The surface this binder covers is a mostly helical stretch of a PA2169 family four-helix-bundle protein from Bacteroidota. Aliphatic and aromatic side chains run along it, bordered by threonines and aspartates, and a 63-residue minibinder lies against them with two helices.

Target sequence: MKANNEKLIAVLNDLIRINYDRIEGYEKAVEEIRDFSEAEIKSIFIKMADDSRKHRTELTQAVVQLGGEPATDTTTAGDIYRVWMDVKTTFAGNDVLASLQLCEYGEDKALEAYKTALATDVTWPTDIRAMIEKERASLKSSHDRIKRYRDEYASAEKSSH

Starting binder sequence: SIYDEQKAMLRPIRAVLERLAQEALDTGDLSPRKLGAIARNAGRVAELMPQVEREEAEARRRQ

Here is the predicted structure of the unmutated complex.
């Protein structure tokens, strides 16, 4: 029982850190886009960050209810990735497309983290598993939306010749 | 390993930043935005590489 809860707390904390990564990644993407005509893309990124704030709150509450100490920061891998994001978007000729490509990659990594969490060998309280599945579904929807915008912007860039 | 992957991502950033700085000096393309990005990310890499190494060392002690 205690060993299962310790594993469950560790899994939930991994997901908390992933949501910190998502918040920072989308906020960075908003900062990198300087063209005010891109208000729609910026609002989507802001919404994605807000979704992760909700996920972080839900996951934090679950950790506390299990008697654990919730994570408070990003992953080291995410910190490294955001260095690449800052460099690539700053020096890219098309900062919107570069930002979308990097966000889509970040969404892939977040989905992998949720898949890994759900595959962990623990006894899942029904409500906690359902919460994580709902968050994963939200991430899948975000990924598909970002991919569609990335593809649209890539097509528009080619057409500008 | 995860730490090898992290180092592999970090290692080229330093060389990339050095090249971008030299190109900016050579071409006179010295926007404050680009120079700021070079400076802040050089600092981030200097902090992150030792952090990865410490985490790797700690993980080995637990095995």
């Amino acid at each position: 029982m205690k060993a299962n809860n310790e594993k469950l707390i560790a899994v939930l904390n991994d997901l908390i850190r992933i949501n910190y990564d998502r918040i920072e990644g989308y906020e960075k993407a908003v900062e990198e886009i300087r063209d005010f005509s891109e208000a729609e893309i910026k609002s989507i990124f802001i919404k994605m960050a807000d979704d992760s704030r909700k996920h972080r709150t839900e996951l934090t509450q679950a950790v506390v209810q299990l008697g654990g100490e919730p994570a408070t920061d990003t992953t080291t891998a995410g910190d490294i990735y955001r260095v690449w994001m800052d460099v690539k978007t700053t020096f890219a000729g098309n900062d919107v497309l570069a930002s979308l490509q990097l966000c889509e990659y970040g969404e892939d990594k977040a989905l992998e983290a949720y898949k890994t969490a759900l595959a962990t060998d623990v006894t899942w309280p029904t409500d906690i598993r359902a919460m994580i599945e709902k968050e994963r579904a939200s991430l899948k929807s975000s990924h598909d939306r970002i991919k569609r915008y990335r593809d649209e912007y890539a097509s528009a860039e080619k057409s500008s010749h | 390993s995860i730490y090898d992957e992290q180092k592999a991502m970090l290692r080229p950033i330093r060389a990339v930043l050095e090249r971008l700085a030299q190109e900016a000096l050579d071409t006179g393309d010295l926007s404050p935005r680009k120079l700021g990005a070079i400076a802040r990310n050089a600092g981030r890499v200097a902090e992150l590489m030792p952090q990865v190494e410490r985490e790797e060392a700690e993980a080995r002690r637990r095995q």

The binder's first helix faces the target's Ile80 and Trp84, its second follows the target's Asp79, Val83, Asp86 and Thr90, and both reach the target's Phe91. Every verdict on binding is a prediction drawn from a modeled interface, so structures and outcomes alike are computed, not measured. Each step alters the current lead, the best design so far.

Do I38E and L48E together weaken or strengthen the binder's grip on the target?

Prediction: They weaken it greatly. In the starting design's second helix, Ile38 rests on the target's Phe91, and Leu48 on the target's Asp79 and Ile80. The variant cannot be placed reliably. Glutamate is probably costly to bury against nonpolar groups, and Asp79 may repel it.

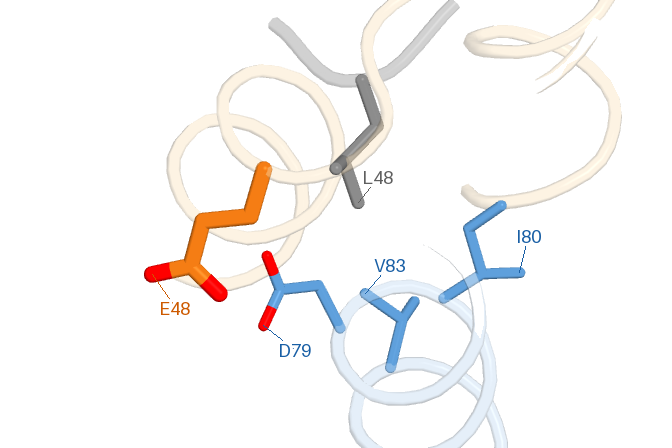
L48E, overlaid on the earlier pose, with the old side chain gray, the new one orange, and the target's Asp79, Ile80 and Val83 blue. Throughout, dashed lines are the polar contacts of just the one model drawn; the text goes by what most predictions agree on, which may be fewer bonds.

Does the variant with Q6M and M9F bind less well than the current lead?

Prediction: No, it binds better. In the first helix, Gln6 touches only the target's Ile80, while Met6 also reaches Thr76 and Ala77. Phe9 gives up Met9's backbone hydrogen bond to the target's Trp84 but lies against Ile80, Tyr81 and Trp84. Broader nonpolar coverage seems to outweigh contacts lost by the binder's Pro12 and Ile13. Both replacements carry forward.

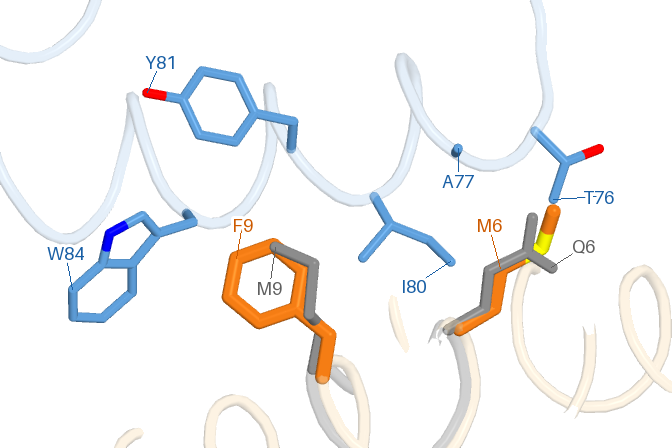
Q6M and M9F beside the target's Thr76, Ala77, Ile80, Tyr81 and Trp84.

Would a variant with I13M and N41Y bind less well than the current lead?

Prediction: Yes, far less well. The lead's Ile13 meets the target's Trp84, while Asn41 sits by the target's Val83 and Val87 and hydrogen-bonds to Asp86. No trustworthy arrangement emerges for the variant. Tyrosine may be too bulky there, though methionine could share the blame.

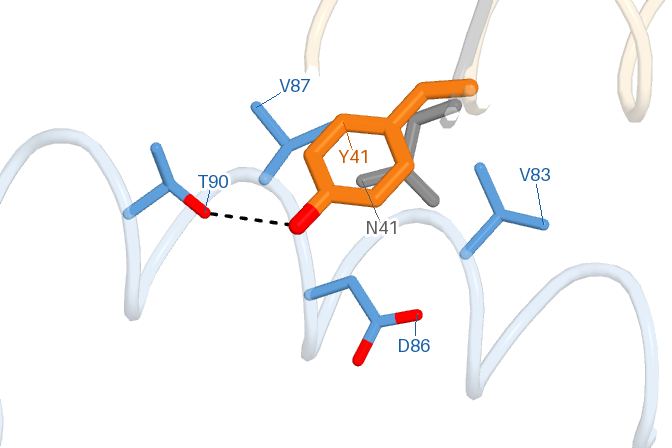
N41Y among the target's Val83, Asp86, Val87 and Thr90.

What is your verdict on A37Y with I38M: a help, a hindrance, or neither for binding?

Prediction: A major hindrance. In the lead, these second-helix neighbors touch the target's Thr90 and Phe91, respectively. A ring replacing alanine's methyl group might force the proteins apart, but the variant's position is too uncertain to tell.

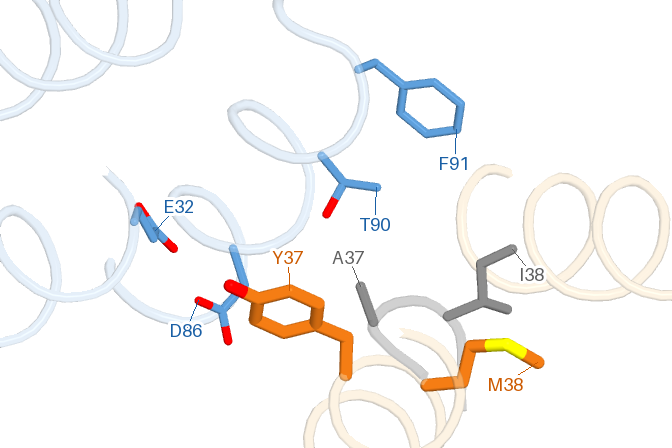
A37Y and I38M near the target's Asp86, Thr90 and Phe91.

Tell me, if you can: with M6E and L10Y, does the binder become less sticky toward the target?

Prediction: Yes, much less sticky. Met6 and Leu10 both cover the target's Ile80 from the first helix, and the variant finds no dependable placement. A charge and a larger ring plausibly disrupt that nonpolar cover.

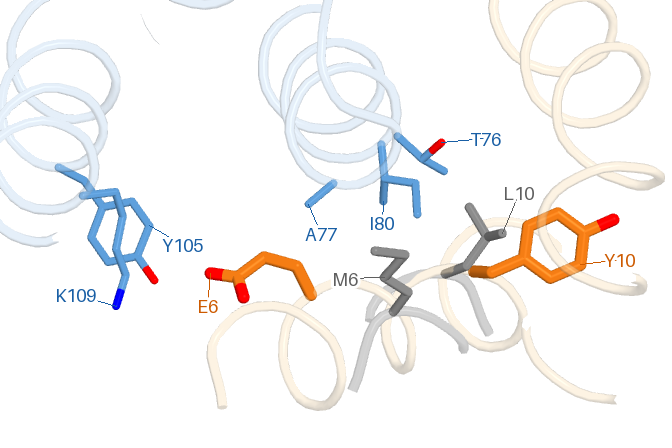
M6E and L10Y, overlaid on the earlier pose, near the target's Thr76, Ala77 and Ile80.

Do F9P and P12F together weaken or strengthen the grip?

Prediction: Neither, the grip is essentially unchanged. Pro9 only grazes the target's Ile80, abandoning Tyr81 and Trp84. Meanwhile, Phe12 reaches the target's Trp84, where Pro12 has no steady contact, and the binder's Ile13 regains the target's Val83. Loss and gain appear to cancel, and the lead stays.

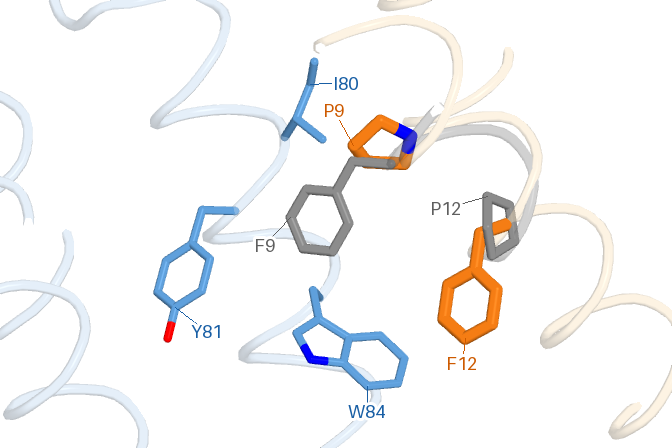
F9P and P12F beside the target's Ile80, Tyr81 and Trp84.

Does the R44S variant bind less well than the current lead?

Prediction: Yes, less well. Arg44, in the second helix, leans on the target's Val83, which serine scarcely reaches. The binder's Phe9 also loses the target's Tyr81, although Ile13 picks up Val83. Arginine's long hydrocarbon stem probably supplies useful packing here.

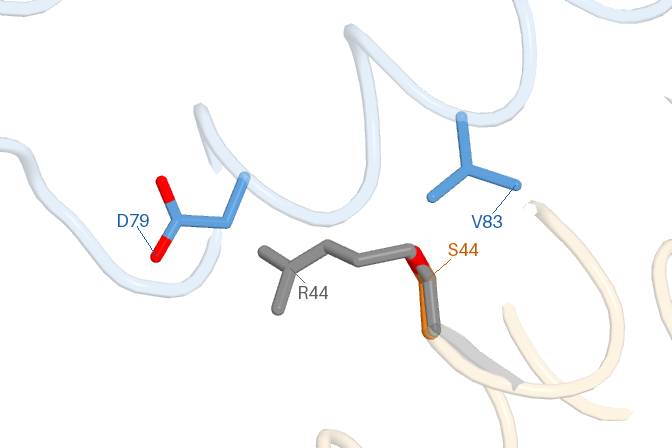
R44S beside the target's Asp79 and Val83.

Would a variant with F9I and K34W bind less well than the current lead?

Prediction: Yes, far less well. Ile9 keeps the target's Ile80 but misses Tyr81 and Trp84, while the binder's Trp34 touches the target's Phe91, as lysine does. Among mixed shifts elsewhere, the binder's Arg33 loses its hydrogen bond to the backbone of the target's Thr90. Lost aromatic packing is a likely cost, though neither replacement is isolated.

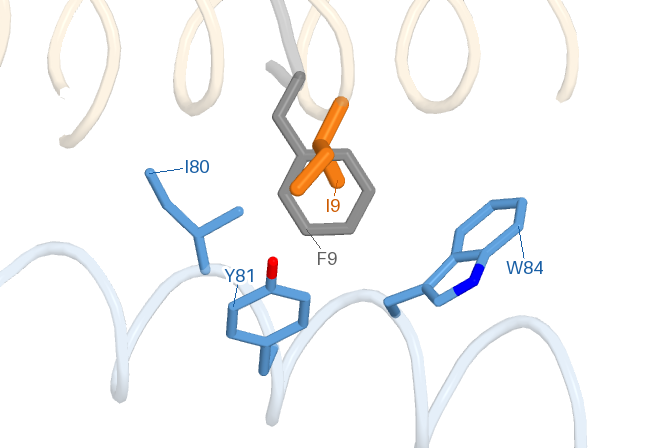
F9I beside the target's Ile80, Tyr81 and Trp84.

How would you judge S31N: a help, a hindrance, or neither?

Prediction: Neither, really. This binder position lies in a loop, where neither serine nor asparagine steadily touches the target. The exchange presumably leaves the interface undisturbed, and it is not kept.

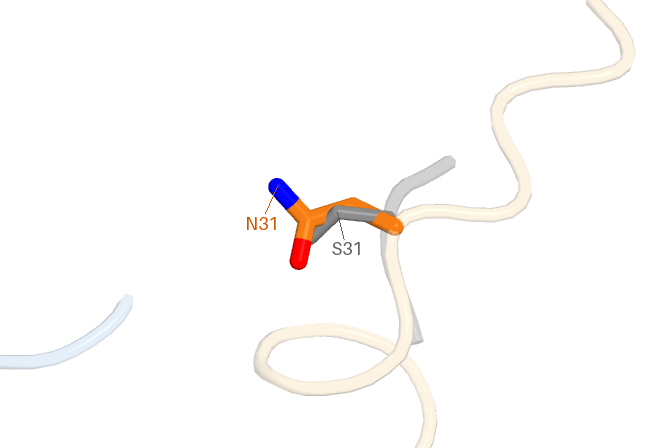
S31N, with no target residue close enough to draw.

With R33E and L48F, does the binder become less sticky toward the target?

Prediction: Yes, much less sticky. The binder's Arg33 lies against the target's Arg34, despite their like charges, and hydrogen-bonds to the backbone of Thr90. Glutamate looks complementary but holds no steady contact. Phe48 retains leucine's partners and adds the target's Val83, so the contacts cast more suspicion on R33E.

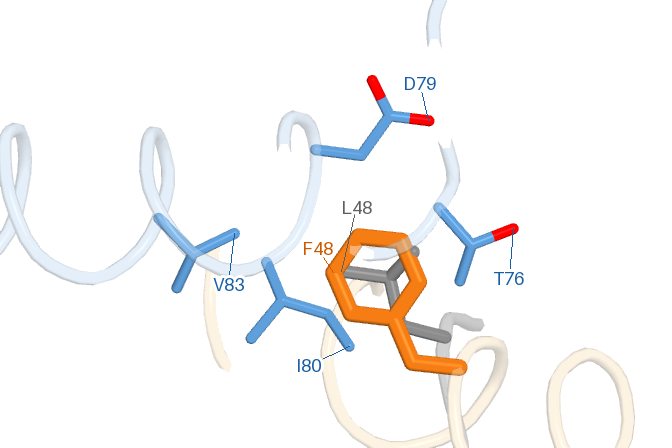
L48F near the target's Thr76, Asp79, Ile80 and Val83.

Does P12F by itself weaken or strengthen the grip?

Prediction: It strengthens it. Unlike proline, the new first-helix ring settles on the target's Trp84. The binder's Ile13 and Val16 also regain the target's Val83 and Trp84, respectively, and removing proline may steady the helix. P12F carries forward, and its predicted benefit implies that F9P is a cost in their earlier pairing.

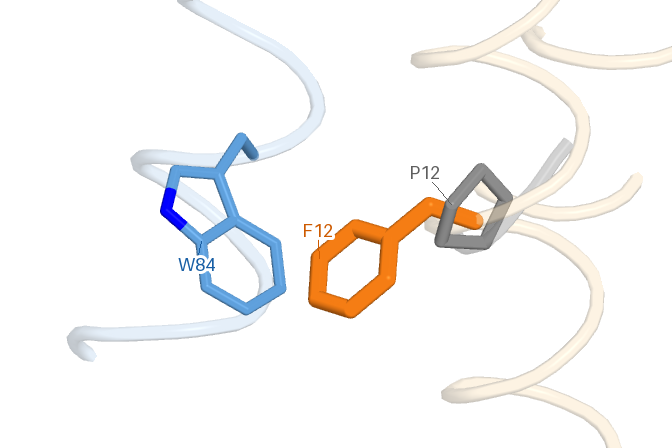
P12F beside the target's Trp84.

Does the variant with F12Y and L48Y bind less well than the current lead?

Prediction: No, it binds better. Tyr12 stays on the target's Trp84, while Tyr48 adds the target's Val83 to leucine's partners, Asp79 and Ile80. Tyrosine may suit these sites by offering a broad ring with a water-compatible tip. Phe48 makes the same contacts in its step with R33E, so that reach alone guarantees nothing. Both replacements carry forward and share the credit.

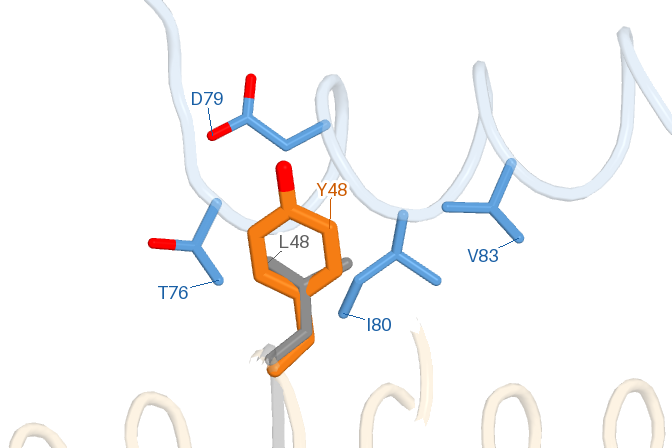
L48Y near the target's Thr76, Asp79, Ile80 and Val83.

Would a variant with L10Y and I13V bind less well than the current lead?

Prediction: Yes, far less well. Tyr10 merely brushes the target's Ile80, which leucine covers, and the shorter Val13 keeps the target's Val83 but loses Trp84. The binder's Met6 and Asn41 also lose the target's Ile80 and Val87, respectively, suggesting a disturbance across both helices.

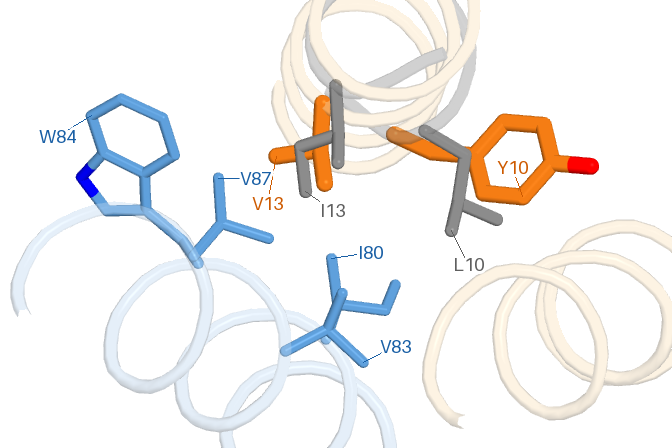
L10Y and I13V beside the target's Ile80, Val83, Trp84 and Val87.

Your verdict on I13Y with L20M: a help, a hindrance, or neither?

Prediction: A severe hindrance. In the lead's first helix, Ile13 fits against the target's Val83 and Trp84, and Leu20 against Phe91. The variant yields no reliable complex, so crowding by tyrosine remains only a plausible explanation.

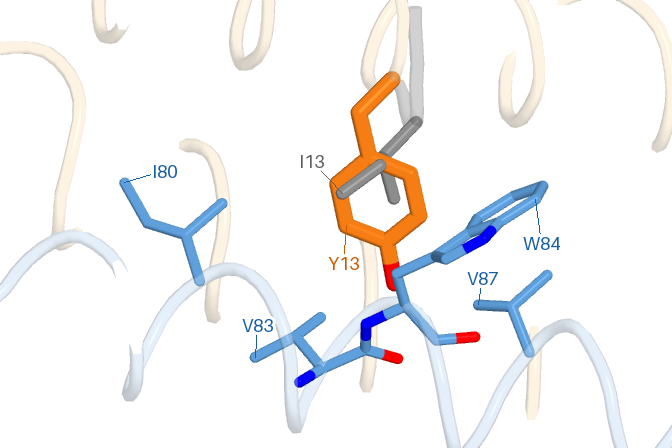
I13Y among the target's Ile80, Val83, Trp84 and Val87.

Can you tell me whether F9L and R33L make the binder less sticky toward the target?

Prediction: Yes, less sticky. Leu9 retains the target's Ile80 but loses Tyr81 and Trp84. Leu33 removes the like-charge pairing with the target's Arg34, but also the packing against it, and only skims Thr90. Nonpolar character apparently cannot make up for lost reach.

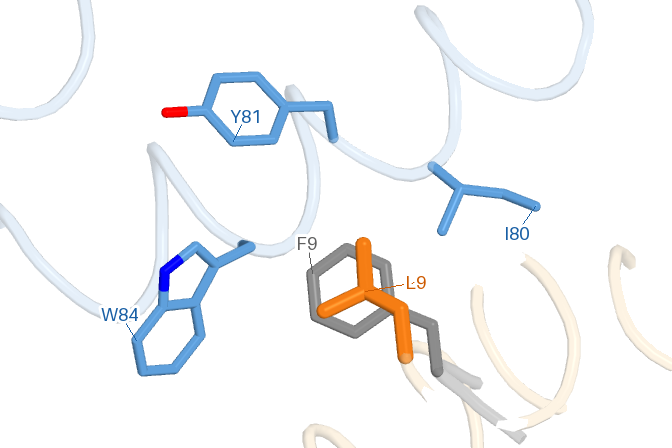
F9L beside the target's Ile80, Tyr81 and Trp84.

Do F9W and L20W together weaken or strengthen the grip?

Prediction: They weaken it. Trp9 touches the target's Trp84 but lets go of Ile80 and Tyr81. Farther along the first helix, Trp20 adds the target's Val87 to leucine's contact with Phe91. A larger ring seems to fit position 9 less well, though either tryptophan could be responsible.

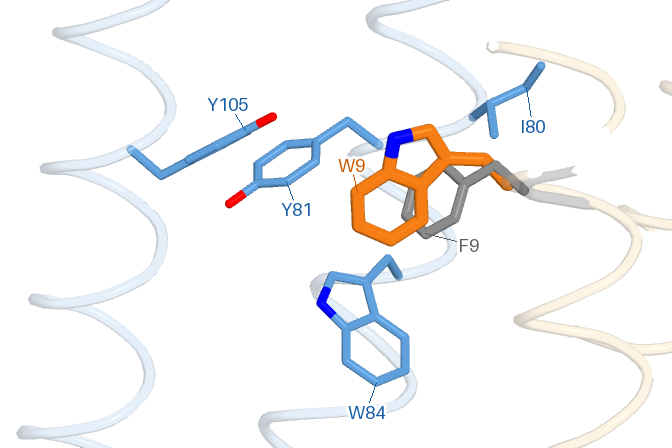
F9W near the target's Ile80, Tyr81, Trp84 and Tyr105.

Does the N41L variant bind less well than the current lead?

Prediction: Yes, less well. Leucine is close to asparagine in size, but its side chain cannot hydrogen-bond to the target's Asp86. It keeps Val87 while leaving Val83 and Asp86, and the binder's Ile13 and Ala37 lose the target's Val83 and Thr90, respectively. The amide probably helps seat the second helix.

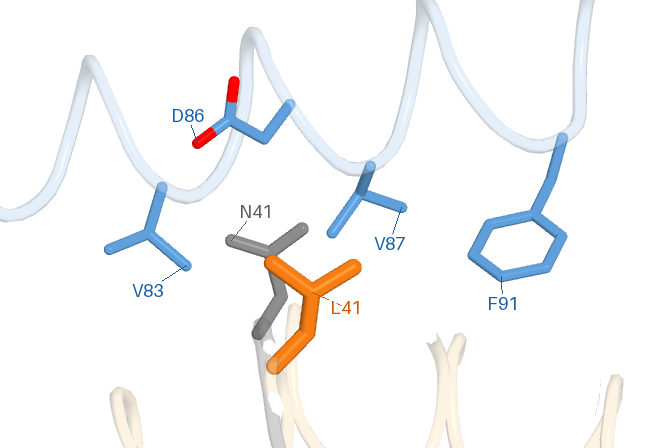
N41L near the target's Val83, Asp86, Val87 and Phe91.

Would a variant with I13L and A37M bind less well than the current lead?

Prediction: Yes, less well. Leu13 keeps the target's Val83 and Trp84, and Met37 extends beyond alanine's partner, the target's Thr90, to Asp86, Val87 and Phe91. Yet the binder's Phe9, Val16 and Leu17 lose the target's Tyr81, Trp84 and Val87, respectively. Added bulk or altered branching may lift the first helix away.

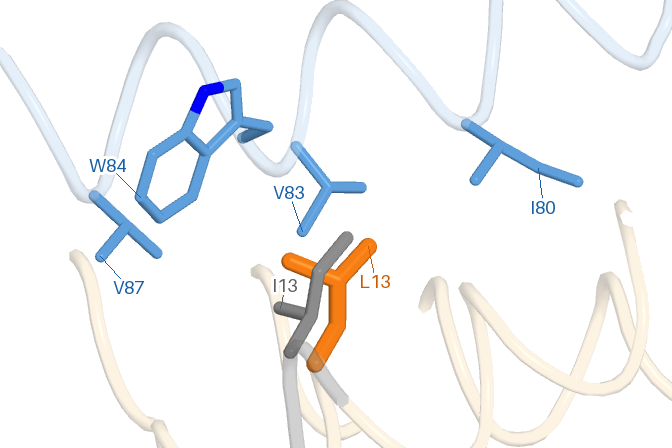
I13L among the target's Ile80, Val83, Trp84 and Val87.

What do you make of M6L with F9P: a help, a hindrance, or neither?

Prediction: A major hindrance. Leu6 preserves methionine's contacts with the target's Thr76, Ala77 and Ile80, but Pro9 hardly reaches Ile80 and forfeits Tyr81 and Trp84. The binder's Gln51 and Glu55 also lose their hydrogen bonds to the target's Thr76. Proline may distort the helix as well as removing an aromatic ring.

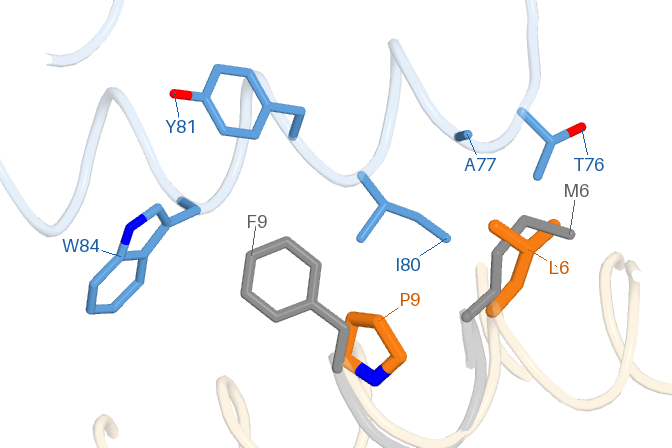
M6L and F9P beside the target's Thr76, Ala77, Ile80, Tyr81 and Trp84.

The best design overall carries Q6M, M9F, P12Y and L48Y. Its interface is modeled with confidence, and it is predicted to bind far better than the start.

Final binder sequence: SIYDEMKAFLRYIRAVLERLAQEALDTGDLSPRKLGAIARNAGRVAEYMPQVEREEAEARRRQ

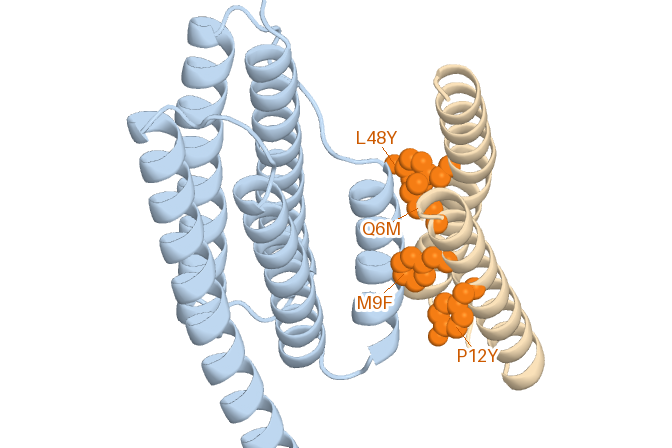
The final complex, with the target pale blue, the binder pale orange, and side chains that differ from the start as orange spheres.

What, then, does this target want from a binder? On the first helix, the predictions favor broad nonpolar coverage of the target's Ile80, Tyr81 and Trp84: methionine at 6, phenylalanine at 9 and an aromatic ring at 12, supported by the aliphatic Leu10 and Ile13. On the second, they favor Asn41's amide at the target's Asp86, Arg44's long side chain at Val83, and tyrosine at 48. The favored design also keeps Leu20 and Ile38 on the target's Phe91, a small Ala37 at Thr90, and the polar Gln51 and Glu55 at Thr76.

The predictions disfavor leucine at binder position 41 and serine at 44. With less certainty, since these replacements come in pairs, they also argue against glutamate at 6, 38 or 48, bulkier side chains at 10, 13 or 37, and giving up Phe9 or Arg33. They favor added reach where the rest of the interface stays largely seated.